A nanobody against a tail assembly chaperone

The surface this nanobody covers on its target, a tail assembly chaperone, is a largely nonpolar helical face, bordered by a short strand, a loop with charged side chains and a glycine-rich tail.

Target sequence: MGAAEFKLTAPIKRGEDTIEVLELREPTAKDIKVLGFPITGEKRVDAAVVYDYIERLAAIPPSTVDQISASDFIGLMALVLGFFGGAPE

Starting nanobody: EVQLVESGGGLVQAGGSLRLSCAASGSLAGVLLVGWYRQAPGKQRVVVASITNSGKLLYSNSVKGRFTISRDNAKNTVYLQMNSLKPEDTAVYYCWLADSDLLQYWGQGTQVTVSS

This is the structural model for those sequences.
Amino acid sequence: MGAAEFKLTAPIKRGEDTIEVLELREPTAKDIKVLGFPITGEKRVDAAVVYDYIERLAAIPPSTVDQISASDFIGLMALVLGFFGGAPE
Amino acid sequence: EVQLVESGGGLVQAGGSLRLSCAASGSLAGVLLVGWYRQAPGKQRVVVASITNSGKLLYSNSVKGRFTISRDNAKNTVYLQMNSLKPEDTAVYYCWLADSDLLQYWGQGTQVTVSS
């Protein structure tokens, strides 16, 4: 219920399953404790932290996250940043 | 270094429309993301709409179907067409971008007030 959906332009595979839509749940305090914020310093986006949020919030393994196209990753970055208001702490 | 200046905000009755503009001081070519956030009084700033560098359009569920984001690269300008406005759309609207170095830039904001 608070999940955000993201339709991939380039579908990816998890085993034999084709994934065309990722569902990302809202982050919790525990997610922030484990991963930190996706912004380093005052305003720099940390793409590695964004990657970790995608893995955790969409509940997909790194081997699946690795298949996400660069263009779809940028769209997912916008979605992840949106959970945090885009602002530094 | 990019500066962003929003315009087009104002007071409008529920059901009305507004068009926001965001002029960038530098080229928008090569930026990864451009878009709009909004912040209602006493609330956290939240995403409204984004355009990726490949042209994918992203909308929050609360505005989908009512708002349209667009850009004009020749004018270095991003737009937000807001239709069917509701009182809950009342907020300061911020233009925002993330450049190719993953640095974020924010405008100063423009007030949108929707009266019932």
């Amino acid at each position: 219920m608070g999940a955000a959906e993201f339709k991939l332009t380039a579908p990816i595979k998890r085993g034999e399953d084709t994934i065309e839509v990722l569902e990302l749940r809202e982050p919790t305090a525990k997610d922030i404790k484990v991963l930190g914020f996706p912004i380093t310093g005052e305003k720099r986006v940390d793409a590695a932290v964004v990657y970790d949020y995608i893995e955790r919030l969409a509940a997909i393994p790194p081997s699946t996250v690795d298949q996400i196209s660069a263009s779809d990753f940028i769209g997912l970055m916008a979605l992840v940043l949106g959970f945090f208001g885009g602002a530094p702490e | 270094e990019v500066q962003l200046v929003e315009s087009g905000g104002g007071l409008v009755q529920a059901g009305g429309s507004l068009r926001l503009s965001c002029a960038a001081s530098g080229s928008l070519a090569g930026v990864l993301l451009v878009g709009w956030y909004r912040q209602a009084p006493g609330k956290q700033r939240v995403v409204v709409a984004s355009i990726t560098n490949s042209g994918k359009l992203l909308y929050s569920n609360s505005v989908k179907g009512r708002f349209t984001i667009s850009r004009d690269n020749a004018k270095n300008t991003v737009y937000l067409q807001m239709n069917s406005l509701k009182p809950e759309d009342t907020a300061v609207y911020y233009c925002w971008l993330a450049d190719s170095d993953l640095l974020q830039y924010w405008g100063q904001g423009t007030q949108v007030t929707v009266s019932s």

Each chain is numbered sequentially, not by an antibody scheme. All structures here are predicted, and every outcome reflects a computed assessment of the interface, not a measurement. Each candidate mutates the best nanobody so far, the incumbent, and is compared with it.

What does N53G+L103M, in CDR2 and CDR3, do to the starting design? Result: computed binding goes down sharply, and the mutations are dropped. Asn53 only grazes the target's Ile74, while Leu103 rests on its Lys43 and Arg44. The candidate has no reliable placement, and neither mutation can be blamed separately.

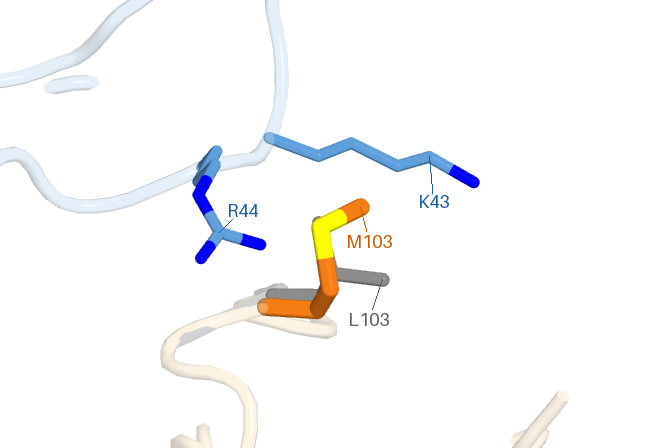
L103M beside target Lys43 and Arg44, with the old side chain gray, the new one orange and target residues blue. In every panel, a dashed line is a polar contact in that particular model; the text counts only contacts that most of the models share.

How does L33N fare in CDR1? Result: computed binding goes far down, so leucine stays. Leu33 lies against the target's Ile74, Met77 and Ala78, whereas the asparagine candidate cannot be docked with confidence. A polar amide probably suits this greasy patch poorly.

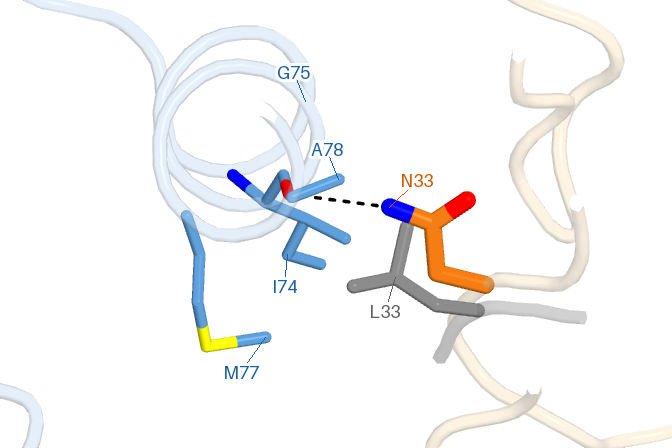
L33N with target Ile74, Met77 and Ala78.

What about L58H in CDR2? Result: the incumbent stays, as computed binding goes down steeply. Leu58 sits against the target's Phe6 and Gly75. Histidine leaves the pose uncertain, perhaps because a flat, polar ring cannot fill that space as leucine does.

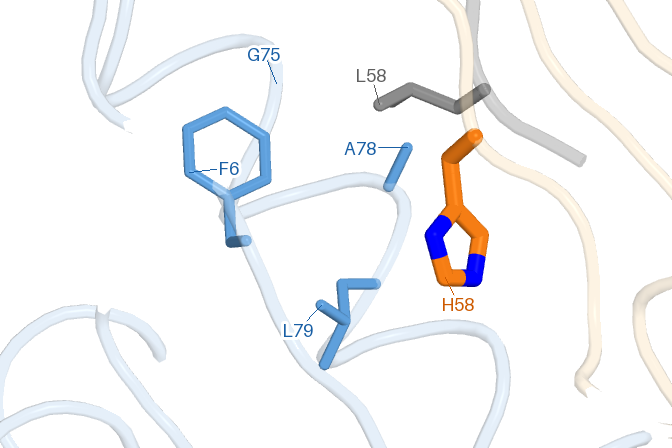
L58H with target Phe6 and Gly75.

What follows from L102W in CDR3? Result: computed binding goes down, and leucine is retained. Tryptophan keeps the backbone hydrogen bond to the target's Val45 and the packing on Val45 and Met77, adding Ala47 and Ile74. However, the binder's Gln104 loses its packing and one hydrogen bond with target Lys43, suggesting that the bulk displaces the loop.

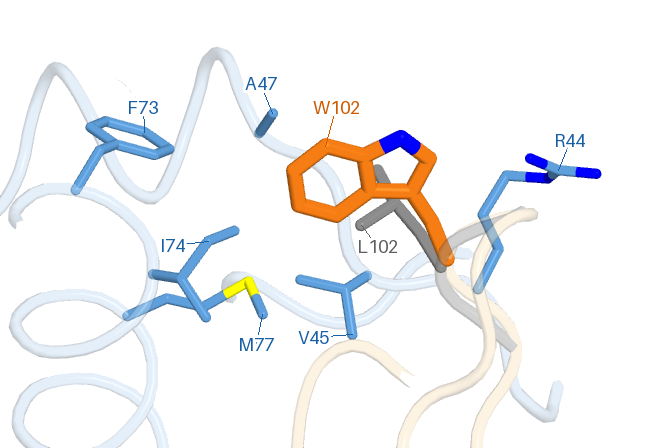
L102W with target Val45, Ala47, Ile74 and Met77.

And Q104L, in the same loop? Result: computed binding goes up, making this the incumbent. Leucine gives up glutamine's packing and extra hydrogen bond with target Lys43, but keeps the backbone pairing and lies against Ile39 as well as Val45. Covering these nonpolar residues appears to outweigh the loss. The binder's Trp106 also gains contact with target Lys43 and Ala87.

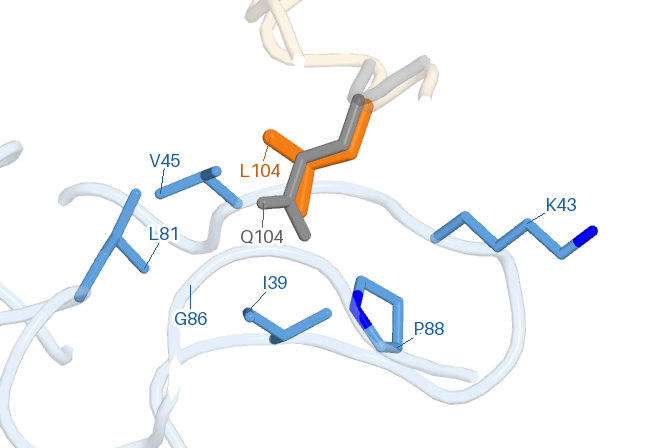
Q104L with target Ile39, Lys43 and Val45.

What does A98L do in CDR3? Result: computed binding holds about level, and alanine remains. Ala98 has no consistent contact, while leucine reaches the target's Val45 and Met77. Meanwhile the binder's Trp96 leaves target Leu81, so one patch of packing may simply replace another.

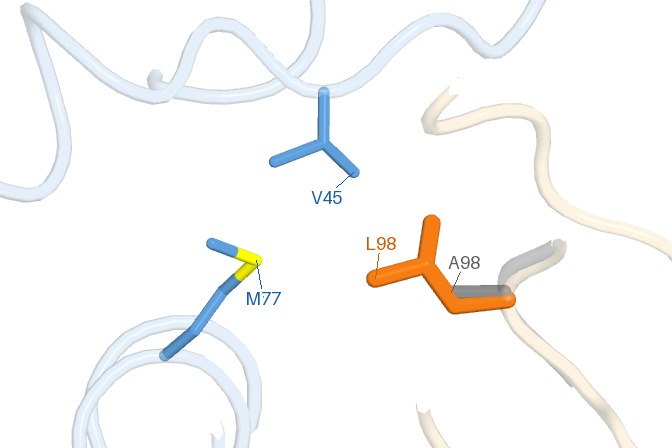
A98L with target Val45 and Met77.

How does V34A+K56I, in CDR1 and CDR2, compare? Result: up goes computed binding, and both mutations carry forward. Neither residue at binder position 34 contacts the target steadily. Lys56 touches target Phe6 and hydrogen-bonds to the Lys7 backbone; isoleucine trades that bond for packing on Thr9 alongside Phe6. This may help, but the two mutations' contributions cannot be separated.

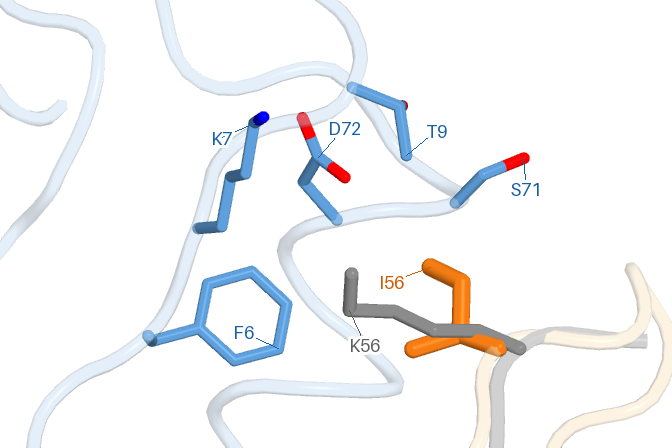
K56I with target Phe6, Lys7 and Thr9.

What happens with L33F in CDR1? Result: this candidate becomes the incumbent, with computed binding going up. By now Leu33 touches only the target's Ala78, whereas phenylalanine spans Met77, Ala78 and Leu81. The broad ring plausibly covers more of the nonpolar helix face.

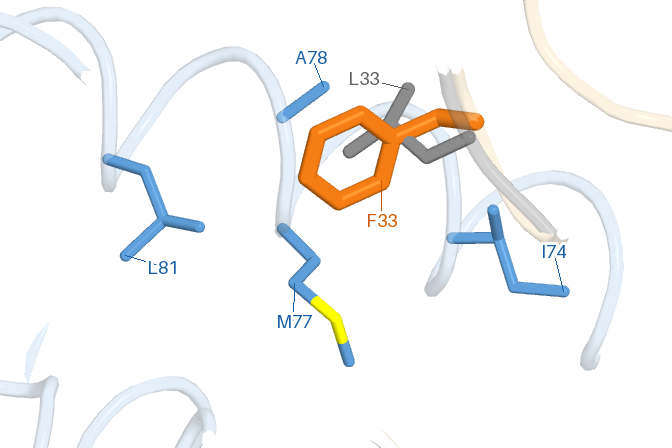
L33F with target Met77, Ala78 and Leu81.

Where does L32Y+L104E, in CDR1 and CDR3, lead? Result: computed binding goes a long way down, and both mutations are discarded. Leu32 rests on target Ile74, and Leu104 on Ile39 and Val45; the candidate finds no dependable pose. A bulky ring or a charge against nonpolar residues could each be responsible.

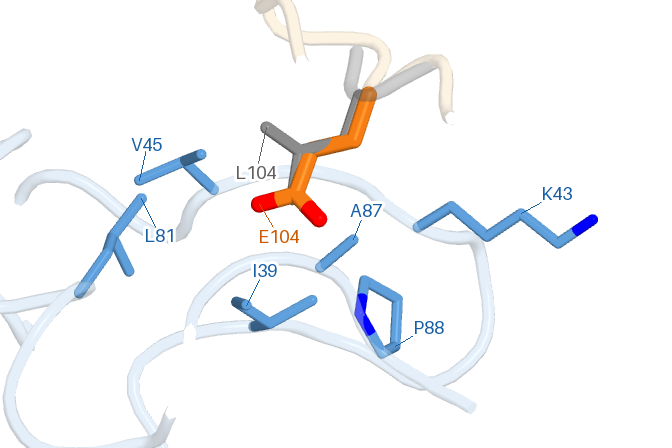
L104E, overlaid on the incumbent's pose, with target Ile39, Lys43 and Val45.

What is the effect of W96T in CDR3? Result: there is little change in computed binding, so the incumbent stands. Trp96 touches the target's Leu81, Gly86 and Ala87, while threonine makes no lasting contact. The framework's Tyr37 shifts onto target Gly82, Gly85 and Gly86, which may compensate.

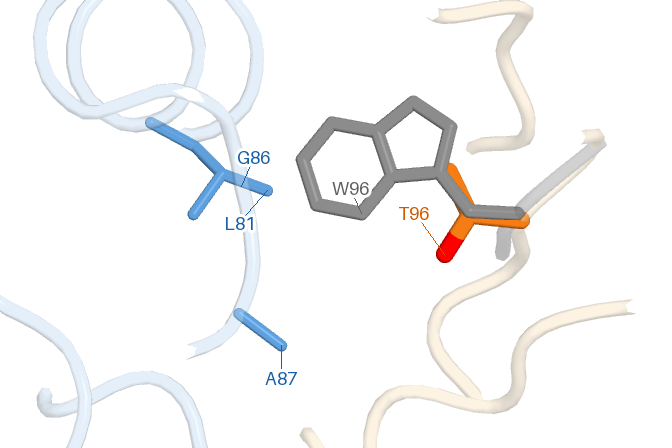
W96T with target Leu81, Gly86 and Ala87.

How about L102I in CDR3? Result: computed binding goes down heavily, and leucine stays. Isoleucine keeps the same contacts with target Val45 and Met77, so these do not explain the drop. The neighboring Asp101 loses its backbone hydrogen bond to target Arg44; branching near the backbone may distort the loop.

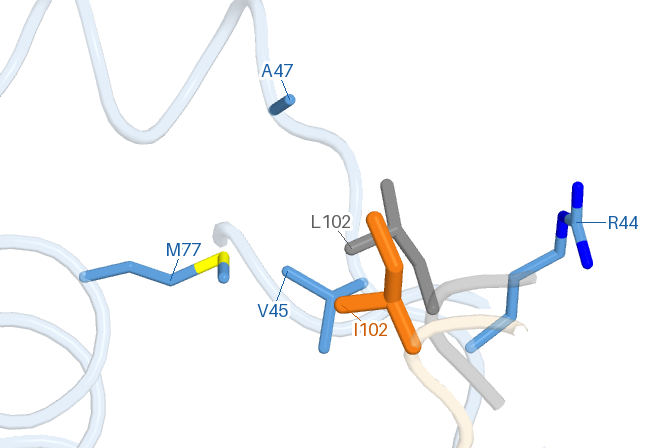
L102I with target Arg44, Val45 and Met77.

What comes of S54G in CDR2? Result: computed binding is essentially unchanged, and serine is kept. Both residues merely brush the target's Ser71, so this side chain probably contributes little.

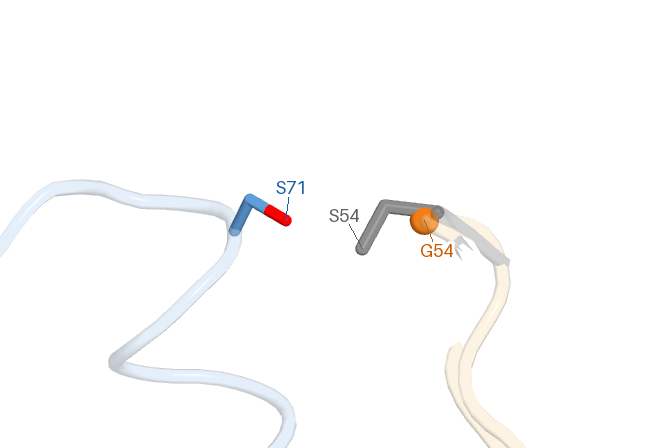
S54G with target Ser71.

What does L32F do in CDR1? Result: the incumbent holds, because computed binding goes far down. Leucine lies against target Ile74, but with phenylalanine the complex cannot be placed reliably. This site seems intolerant of aromatic bulk, so tyrosine alone might account for the earlier L32Y+L104E outcome.

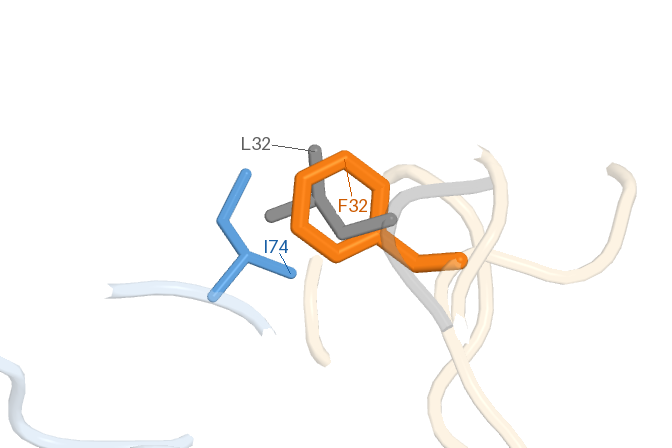
L32F with target Ile74.

How does L104V perform in CDR3? Result: computed binding goes down, leaving leucine in place. Valine retains target Ile39 and the backbone bond to Lys43, but exchanges Val45 for Ala87. It is probably too short to bridge Ile39 and Val45.

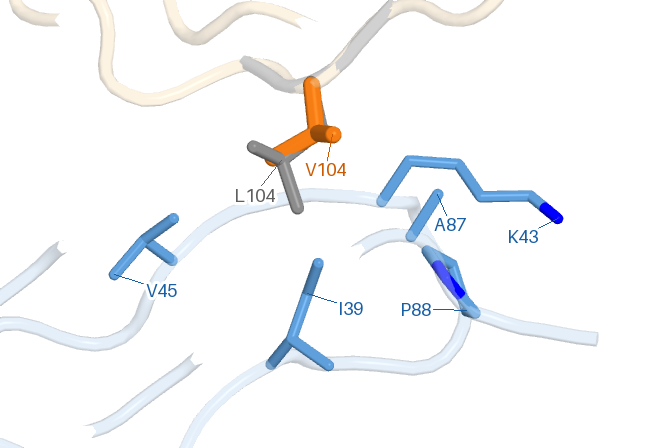
L104V with target Ile39, Lys43, Val45 and Ala87.

And F33E in CDR1? Result: computed binding goes down drastically, so phenylalanine remains. The ring covers target Met77, Ala78 and Leu81, whereas glutamate yields no trustworthy pose. As with asparagine, the likely cost is a polar group against a nonpolar surface.

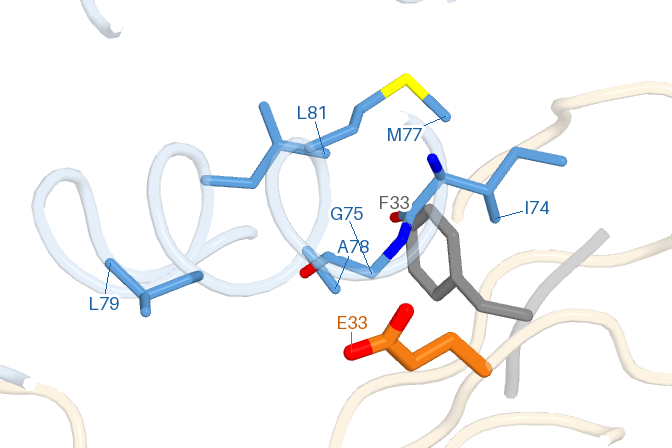
F33E with target Met77, Ala78 and Leu81.

What about I56R in CDR2? Result: isoleucine stays, as computed binding goes down. Arginine keeps target Phe6, hydrogen-bonds to the Lys7 backbone and forms a salt bridge with Asp72. Yet it loses Thr9, and the binder's Leu58 leaves target Leu79. The polar links, possibly weakened by competing water, apparently fail to repay the lost packing.

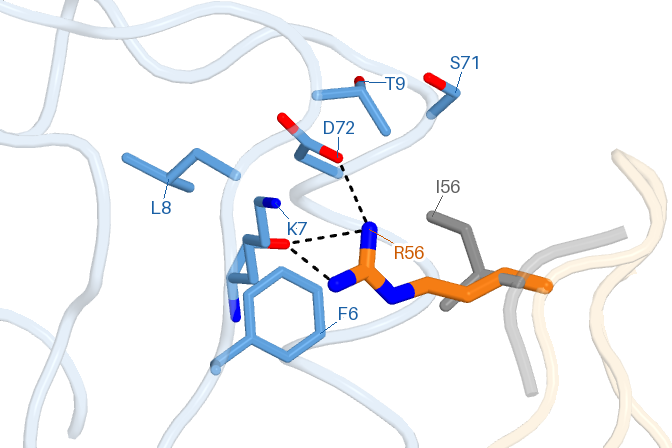
I56R with target Phe6, Lys7, Thr9 and Asp72.

The best design overall carries L33F+V34A+K56I+Q104L. Its computed binding is far above that of the start, and its interface is predicted with confidence.

Final nanobody: EVQLVESGGGLVQAGGSLRLSCAASGSLAGVLFAGWYRQAPGKQRVVVASITNSGILLYSNSVKGRFTISRDNAKNTVYLQMNSLKPEDTAVYYCWLADSDLLLYWGQGTQVTVSS

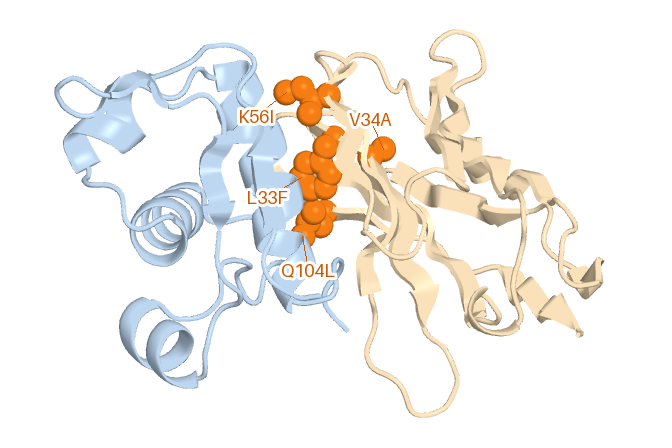
The whole final complex, with the target pale blue, the binder pale orange and side chains that differ from the start as orange spheres.

What, then, does this target want? The predictions favor nonpolar side chains of well-matched shape. On the target's helical face, they favor the binder's Leu32 against Ile74 and Phe33 across Met77, Ala78 and Leu81. Around target Phe6, they favor the binder's Leu58 and Ile56, the latter introduced together with Ala34. In CDR3, they favor leucines at 102 and 104, which pair backbones with target Val45 and Lys43 while covering Ile39, Val45 and Met77. Binder positions 54, 96 and 98 tolerate the substitutions tried, without gain.

The predictions argue against polar or charged residues at binder position 33, aromatics at 32, histidine at 58, arginine at 56, tryptophan or isoleucine at 102, and glutamine or valine at 104. An added contact or salt bridge is not enough to raise computed binding when it may cost the fit nearby.